The target was a ferredoxin from Bacteroidota.

Target sequence: MVIVTLQREKCIGCNYCAEFAPEYFRMSKKDGKSVLLKTLDKKGFYTMKTPNHEAFEPCEKAAKACPVKIISVKEI

Starting nanobody, numbered sequentially along the chain: QVQLQESGGGLVQAGGSLRLSCAASGSISSIYSTGWYRQAPGKQRELLASIFSDGRTLYADSVKDRFTISRDNAKNTVYLQINSLKPEDTAVYYCNSITLLGEYSNAKYWGQGTQVTVSS

This is the structural model for those sequences.
Amino acid sequence: MVIVTLQREKCIGCNYCAEFAPEYFRMSKKDGKSVLLKTLDKKGFYTMKTPNHEAFEPCEKAAKACPVKIISVKEI
Amino acid sequence: QVQLQESGGGLVQAGGSLRLSCAASGSISSIYSTGWYRQAPGKQRELLASIFSDGRTLYADSVKDRFTISRDNAKNTVYLQINSLKPEDTAVYYCNSITLLGEYSNAKYWGQGTQVTVSS
């Protein structure tokens, strides 16, 4: 199980998340901030929970590249 | 303000190697990261590798075995060593630097690009 969270409110728009993990993140054309695909915004937080372990490596690279550390990735 | 200048591109035979250079000047102390990208005609620009101010490196899966990013702090230059080149690596290669502007913003700077052409 891979759990990814994004605290979108604090995103600065550096683009790295969408570049390292394009299957999971996109940059919004409306405000330039990161969006975690196929999830719902709950007060600026997005959470993806997937049994697909292929999500771990790209999402971890996205988390490591983020200058404001708003992405978390756990593998359980 | 940051200025970036790429160099080291050219024509090379398949299986060959090149070292690309990205020289940075200007207000370089605020650089958070420098990355190498490429773009072939009609394709989206893709990130290849990044080096961060703390020395960490990250690679795209497609190139991690063939490409190496490094930095010479004395010359303010970031390198991309590209080995075992294939015709599919033909593209314009760009470097990009990201600077942090306080708590909520950044500035992105691009070089003009250097052409890499791999012949079979």

All structures and binding changes described here were computational predictions, not experimental observations.

The first variant, with valine in place of the binder's Thr99 and asparagine in place of Gly102, scored above the starting design and became the baseline. Neither CDR3 position touched the target steadily before or after, so contacts did not explain the gain.

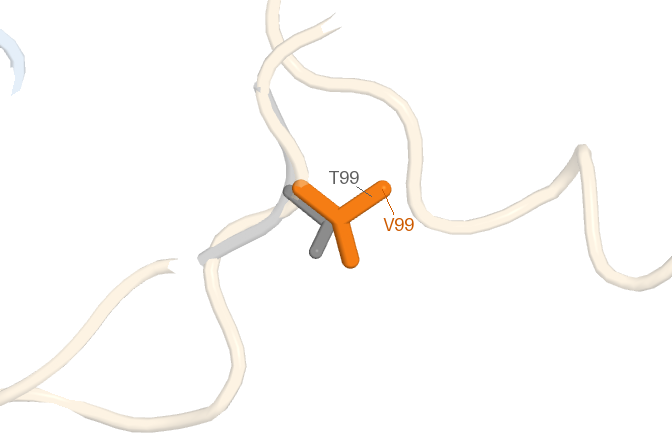
Valine in place of Thr99, with no target residue near enough to draw; close-ups show old side chains in gray, new ones in orange and target residues in blue. Only one of the repeated predictions is pictured each time, with dashes for its possible hydrogen bonds; a bond that most other predictions lack is treated as absent in the text.

Isoleucine in place of Tyr32, with glutamine in place of Asn106, scored far below the baseline. Tyr32 in CDR1 had hydrogen-bonded to the backbone of target Ala65 and rested against Pro67, while Asn106 in CDR3 had bonded to the backbone of target Ile12. Isoleucine cannot make the tyrosine's side-chain bond, but the complex could not be modelled reliably and either mutation might have been responsible.

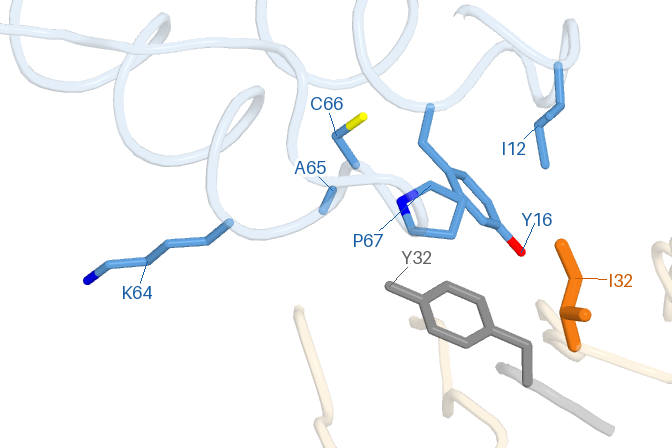
Isoleucine in place of Tyr32, near target Ala65 and Pro67.

Threonine in place of Tyr59 and leucine in place of Lys108 were together predicted to be harmful, and left the binding position uncertain. Tyr59 in CDR2 had bonded to target Lys61 through its backbone, which threonine could also offer. Lys108 in CDR3 had bonded to the backbone of target Gly13 and lain against Cys14, so losing its amine was a plausible cause.

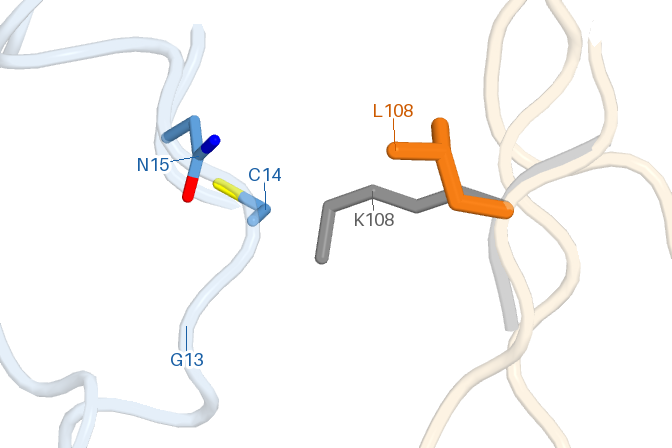
Leucine in place of Lys108, overlaid on the baseline pose beside target Gly13, Cys14 and Asn15.

Predicted affinity was much lower with asparagine in place of Tyr32 and aspartate in place of Ser33. No dependable pose emerged. Asparagine probably lacked the reach to cover target Ala65 and Pro67, and aspartate put a charge where the small, neutral serine had touched and hydrogen-bonded to target Tyr16.

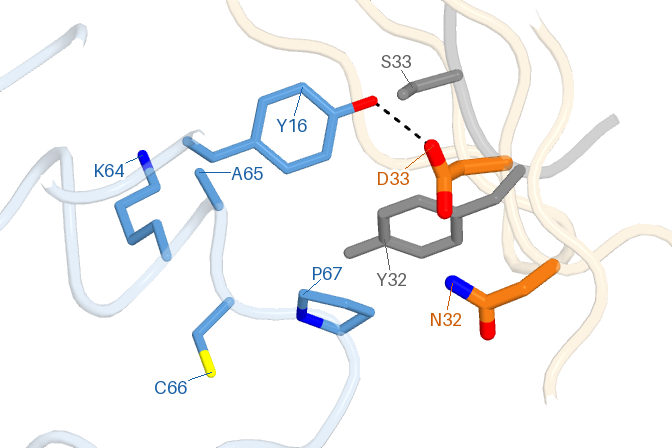
Asparagine in place of Tyr32 and aspartate in place of Ser33, near target Tyr16, Ala65 and Pro67.

Phenylalanine in place of Arg56, with glutamine in place of Glu103, was predicted to be harmless but no improvement, and the baseline stayed. In CDR2, the arginine's hydrogen bond to the backbone of target Lys64 gave way to ring packing against that residue, perhaps an even exchange. Binder position 103 only grazed target Ile12 and Val68 in either form.

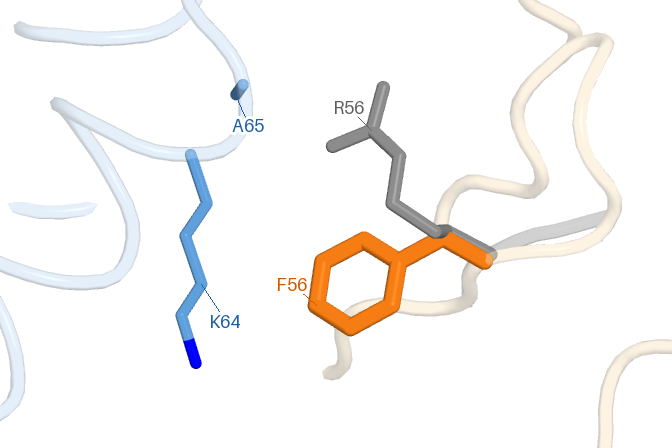
Phenylalanine in place of Arg56, beside target Lys64 and Ala65.

A variant with phenylalanine in place of Leu58 and histidine in place of Tyr104 was expected to reduce affinity sharply and could not be placed with confidence. Leu58 in CDR2 had nestled against target Phe20, Lys64 and Ala65, where a rigid ring might not fit. Tyr104 in CDR3 had only brushed target Ile12, though it may have helped shape its own loop.

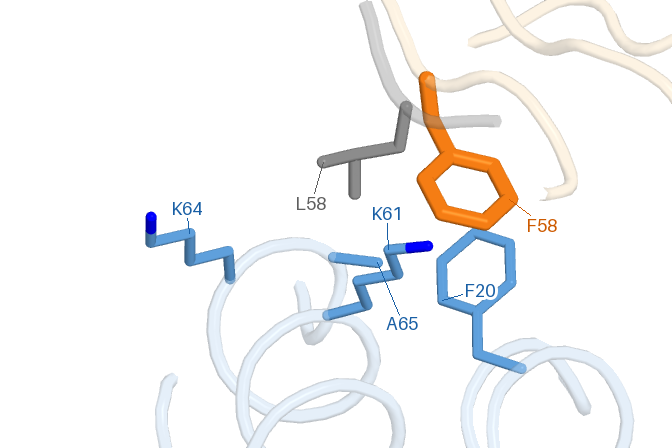
Phenylalanine in place of Leu58, among target Phe20, Lys61, Lys64 and Ala65.

With isoleucine in place of Asn106 and arginine in place of Lys108, predicted affinity was higher, and both mutations entered the baseline. Isoleucine traded a hydrogen bond for nonpolar packing on target Ile12 and Cys14. Arginine kept the lysine's contacts and added hydrogen bonds to target Asn15 and the Cys14 backbone. Either change could have helped.

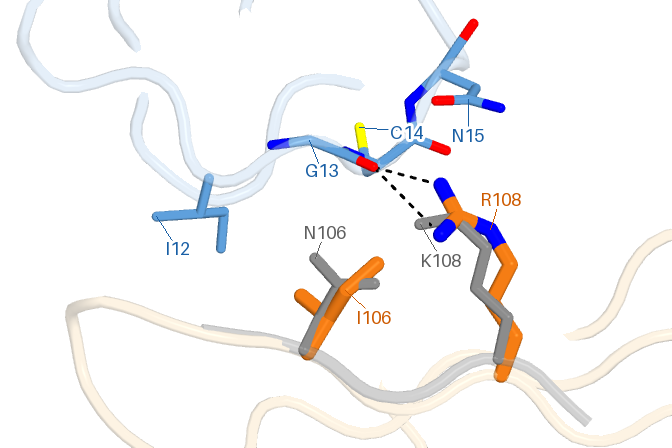
Arginine in place of Lys108 and isoleucine in place of Asn106, along target Ile12 to Asn15.

Valine in place of Phe52, combined with isoleucine in place of Tyr104, scored far lower and gave no trustworthy pose. The Phe52 ring in CDR2 had lain against target Tyr16 and Ala65, and valine was probably too short to replace it. A contribution from the peripheral Tyr104 could not be excluded.

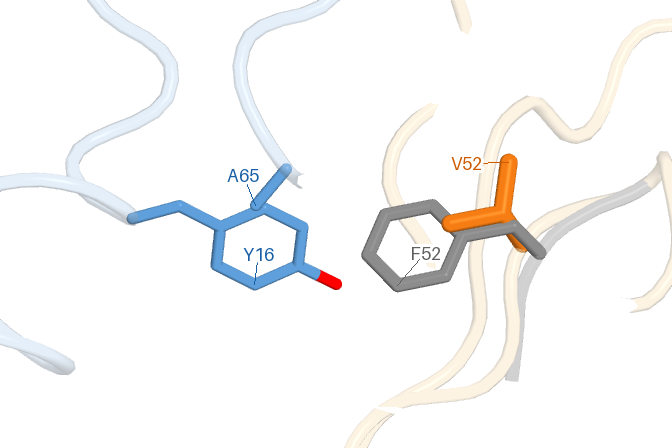
Valine in place of Phe52, near target Tyr16 and Ala65.

Tryptophan in place of Leu58 and phenylalanine in place of Tyr59 were predicted to be very harmful, with the binder's placement unresolved. Leu58 had been touching target Phe20, Lys61, Lys64 and Ala65. Since phenylalanine retained the backbone that Tyr59 used to contact target Lys61, crowding by tryptophan seemed the likelier cause.

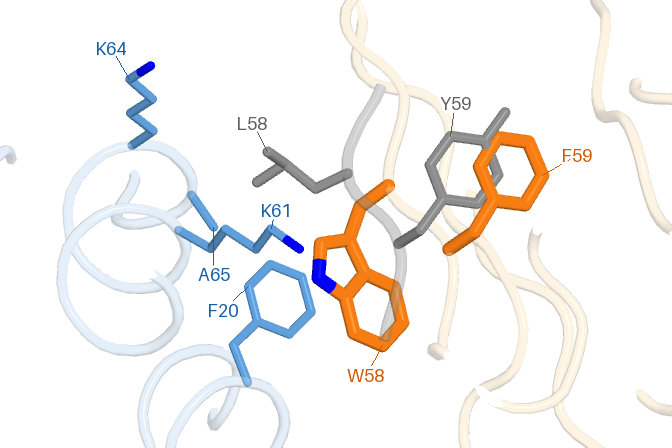
Tryptophan in place of Leu58 and phenylalanine in place of Tyr59, near target Phe20, Lys61, Lys64 and Ala65.

Tyrosine in place of Ser33, with glutamine in place of Glu103, was expected to reduce affinity greatly. The modelled complex was unreliable, but the same glutamine had appeared in a harmless variant. Suspicion therefore fell on the tyrosine, which was likely too bulky for the serine's space against target Tyr16.

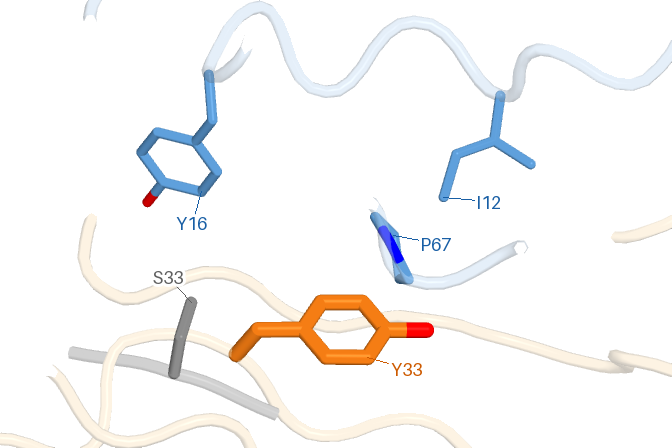
Tyrosine in place of Ser33, near target Ile12, Tyr16 and Pro67.

Predicted affinity fell steeply with alanine in place of Ser50 and valine in place of Phe52. Alanine still touched target Tyr16 but lacked the hydroxyl that had bonded to it, and valine made no lasting contact with Tyr16 or Ala65. Together these CDR2 mutations appeared to loosen the hold on that tyrosine.

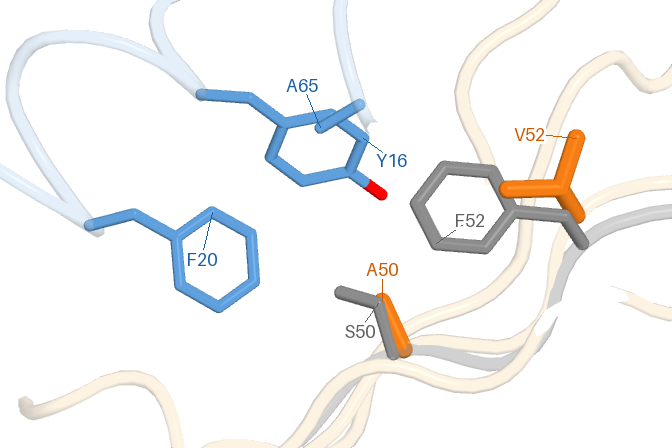
Alanine in place of Ser50 and valine in place of Phe52, near target Tyr16, Phe20 and Ala65.

Leucine in place of Ile106, with lysine in place of Arg108, scored above the baseline and replaced it. Leucine covered target Ile12 and Cys14 as isoleucine had. Lysine kept the bonds to target Gly13 and Asn15 but not to the Cys14 backbone, and a salt bridge between binder Lys64 and target Glu57 disappeared, so contacts did not account for this step. With Lys108 restored, however, the design differed from the first variant only at position 106. That isolated leucine as an improvement over asparagine, probably because it suited the nonpolar patch.

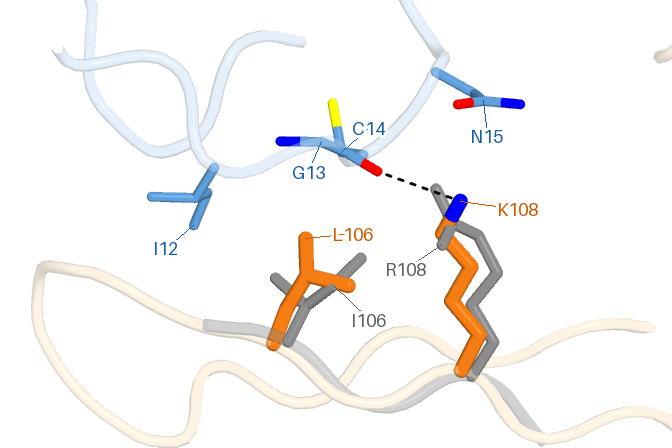
Lysine in place of Arg108 and leucine in place of Ile106, along target Ile12 to Asn15.

Tyrosine in place of Ser50, alongside isoleucine in place of Leu100, was predicted to be strongly harmful. The tyrosine reached target Phe20 and hydrogen-bonded to Glu19, while isoleucine in CDR3 added target Ile12 to its contact with Pro67. Yet the serine's bond to target Tyr16 was gone, and binder Leu47 and Phe52 no longer touched Tyr16. The larger ring may have displaced more valuable contacts than it made.

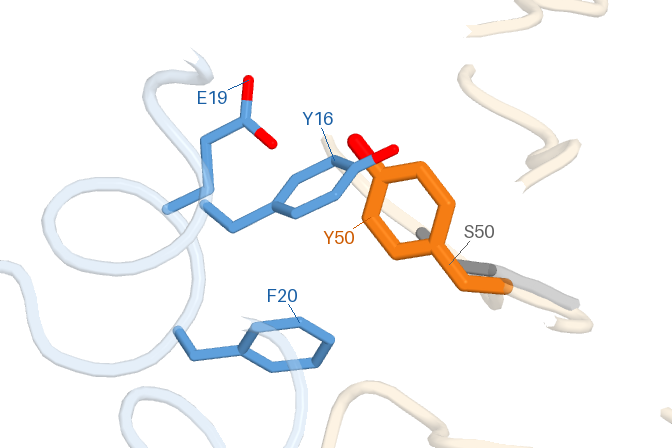
Tyrosine in place of Ser50, beside target Tyr16, Glu19 and Phe20.

Glycine in place of Ser30 and serine in place of Asn102 left predicted affinity essentially unchanged and were not kept. Neither position, in CDR1 or CDR3, engaged the target steadily before or after, which probably explained the tolerance.

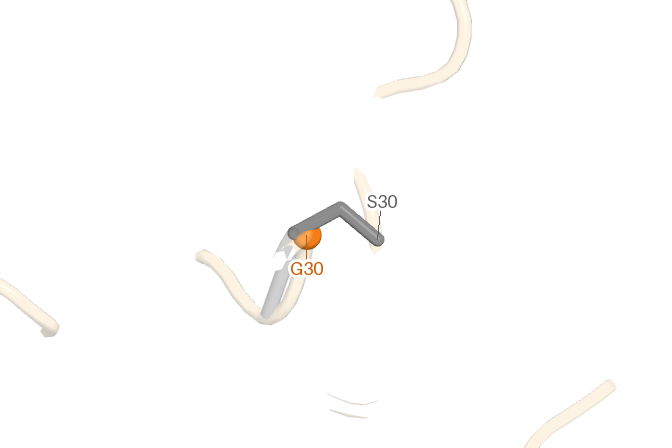
Glycine in place of Ser30, with no target residue near enough to draw.

The variant carrying glutamate in place of Ser33 and arginine in place of Tyr104 scored far below the baseline and had no well-defined pose. Glutamate brought both bulk and charge to the serine's site against target Tyr16, a plausible mismatch. The effect of arginine, at a position that had scarcely met target Ile12, could not be separated out.

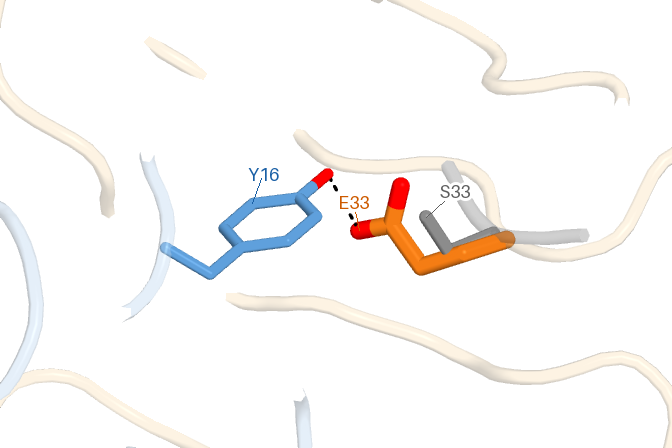
Glutamate in place of Ser33, next to target Tyr16.

Threonine in place of Val99, with histidine in place of Leu106, gave much lower predicted affinity. Histidine packed along target Ile12 to Cys14 and bonded to the Ile12 and Gly13 backbones. Binder Lys108 gained a bond to the target Cys14 backbone and the salt bridge to target Glu57 returned, although binder Ile98 lost touch with Cys14. Burying a polar ring may have cost more than the new bonds repaid. Alternatively, Val99 may have supported CDR3, since position 99 still made no steady target contact.

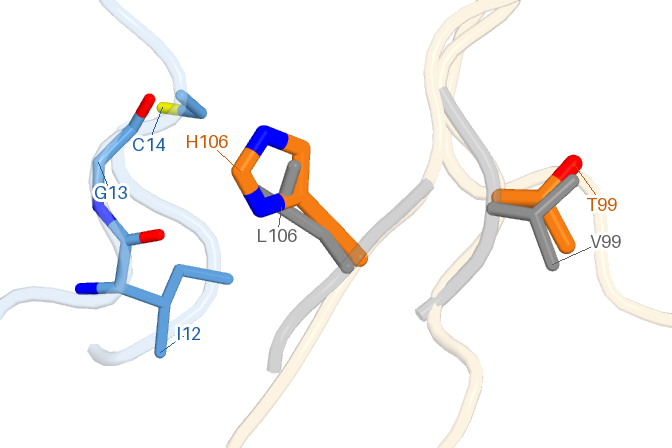
Histidine in place of Leu106 and threonine in place of Val99, near target Ile12, Gly13 and Cys14.

Arginine in place of Leu100 and phenylalanine in place of Leu106 were expected to reduce affinity severely. Arginine gave up the leucine's contact with target Pro67, phenylalanine lay against Pro67 and Val68 instead of Ile12 and Cys14, and the binder shifted. Its Ile98 picked up target Ile12 and Pro67, its Tyr37 left target Glu19 for the Cys14 backbone, and its Leu47 lost target Phe20. Added charge or bulk in CDR3 had apparently disturbed even the framework contacts.

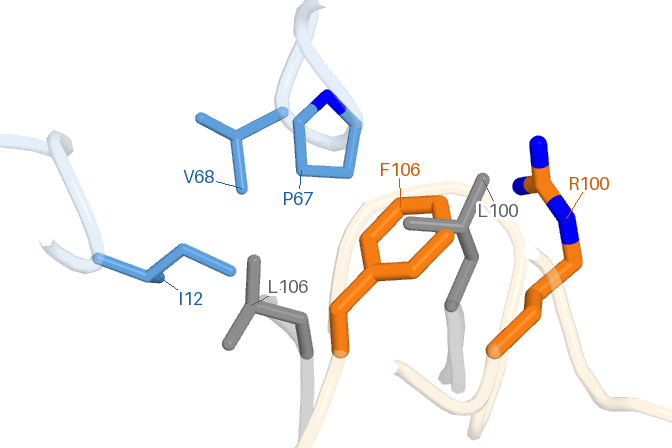
Phenylalanine in place of Leu106 and arginine in place of Leu100, with the old binder overlaid on the new pose near target Ile12, Pro67 and Val68.

The best design carried valine in place of Thr99, asparagine in place of Gly102 and leucine in place of Asn106. It scored far above the start, with moderate confidence in its modelled interface.

Final sequence: QVQLQESGGGLVQAGGSLRLSCAASGSISSIYSTGWYRQAPGKQRELLASIFSDGRTLYADSVKDRFTISRDNAKNTVYLQINSLKPEDTAVYYCNSIVLLNEYSLAKYWGQGTQVTVSS

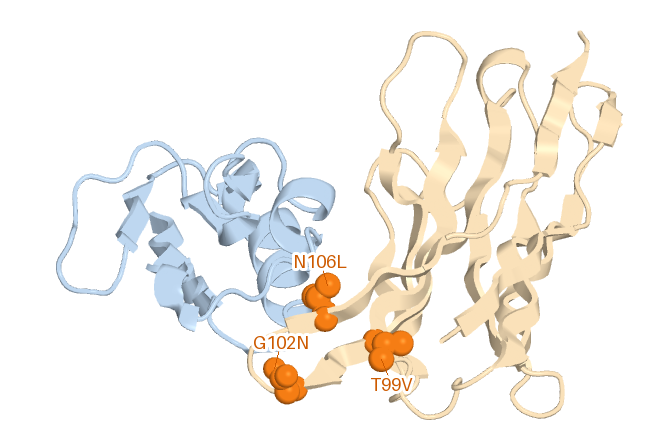
The final complex, with the target pale blue, the binder pale orange and side chains differing from the start as orange spheres.

Overall, the predictions favored a close fit around target Tyr16, with small hydroxyl side chains at binder positions 33 and 50, the Phe52 ring, and nonpolar Leu47 and Ile98. Toward target Ala65, Pro67 and Phe20, they favored keeping Tyr32, Leu100 and Leu58. The target's Ile12 to Asn15 loop suited an aliphatic residue at binder position 106, with leucine the best supported, and a long, positive hydrogen-bond donor at 108. Binder Tyr37 against target Glu19 and Asp61 against target Lys61 remained in the interface but were never varied.

Binder positions 30, 56, 102 and 103 appeared tolerant. The changes to avoid were bulk or charge at 33, rings at 50, 58 or 106, and replacement of Tyr32 or Phe52 with smaller residues, although each was tested only alongside another mutation. Extra hydrogen bonds alone were a poor guide to predicted affinity.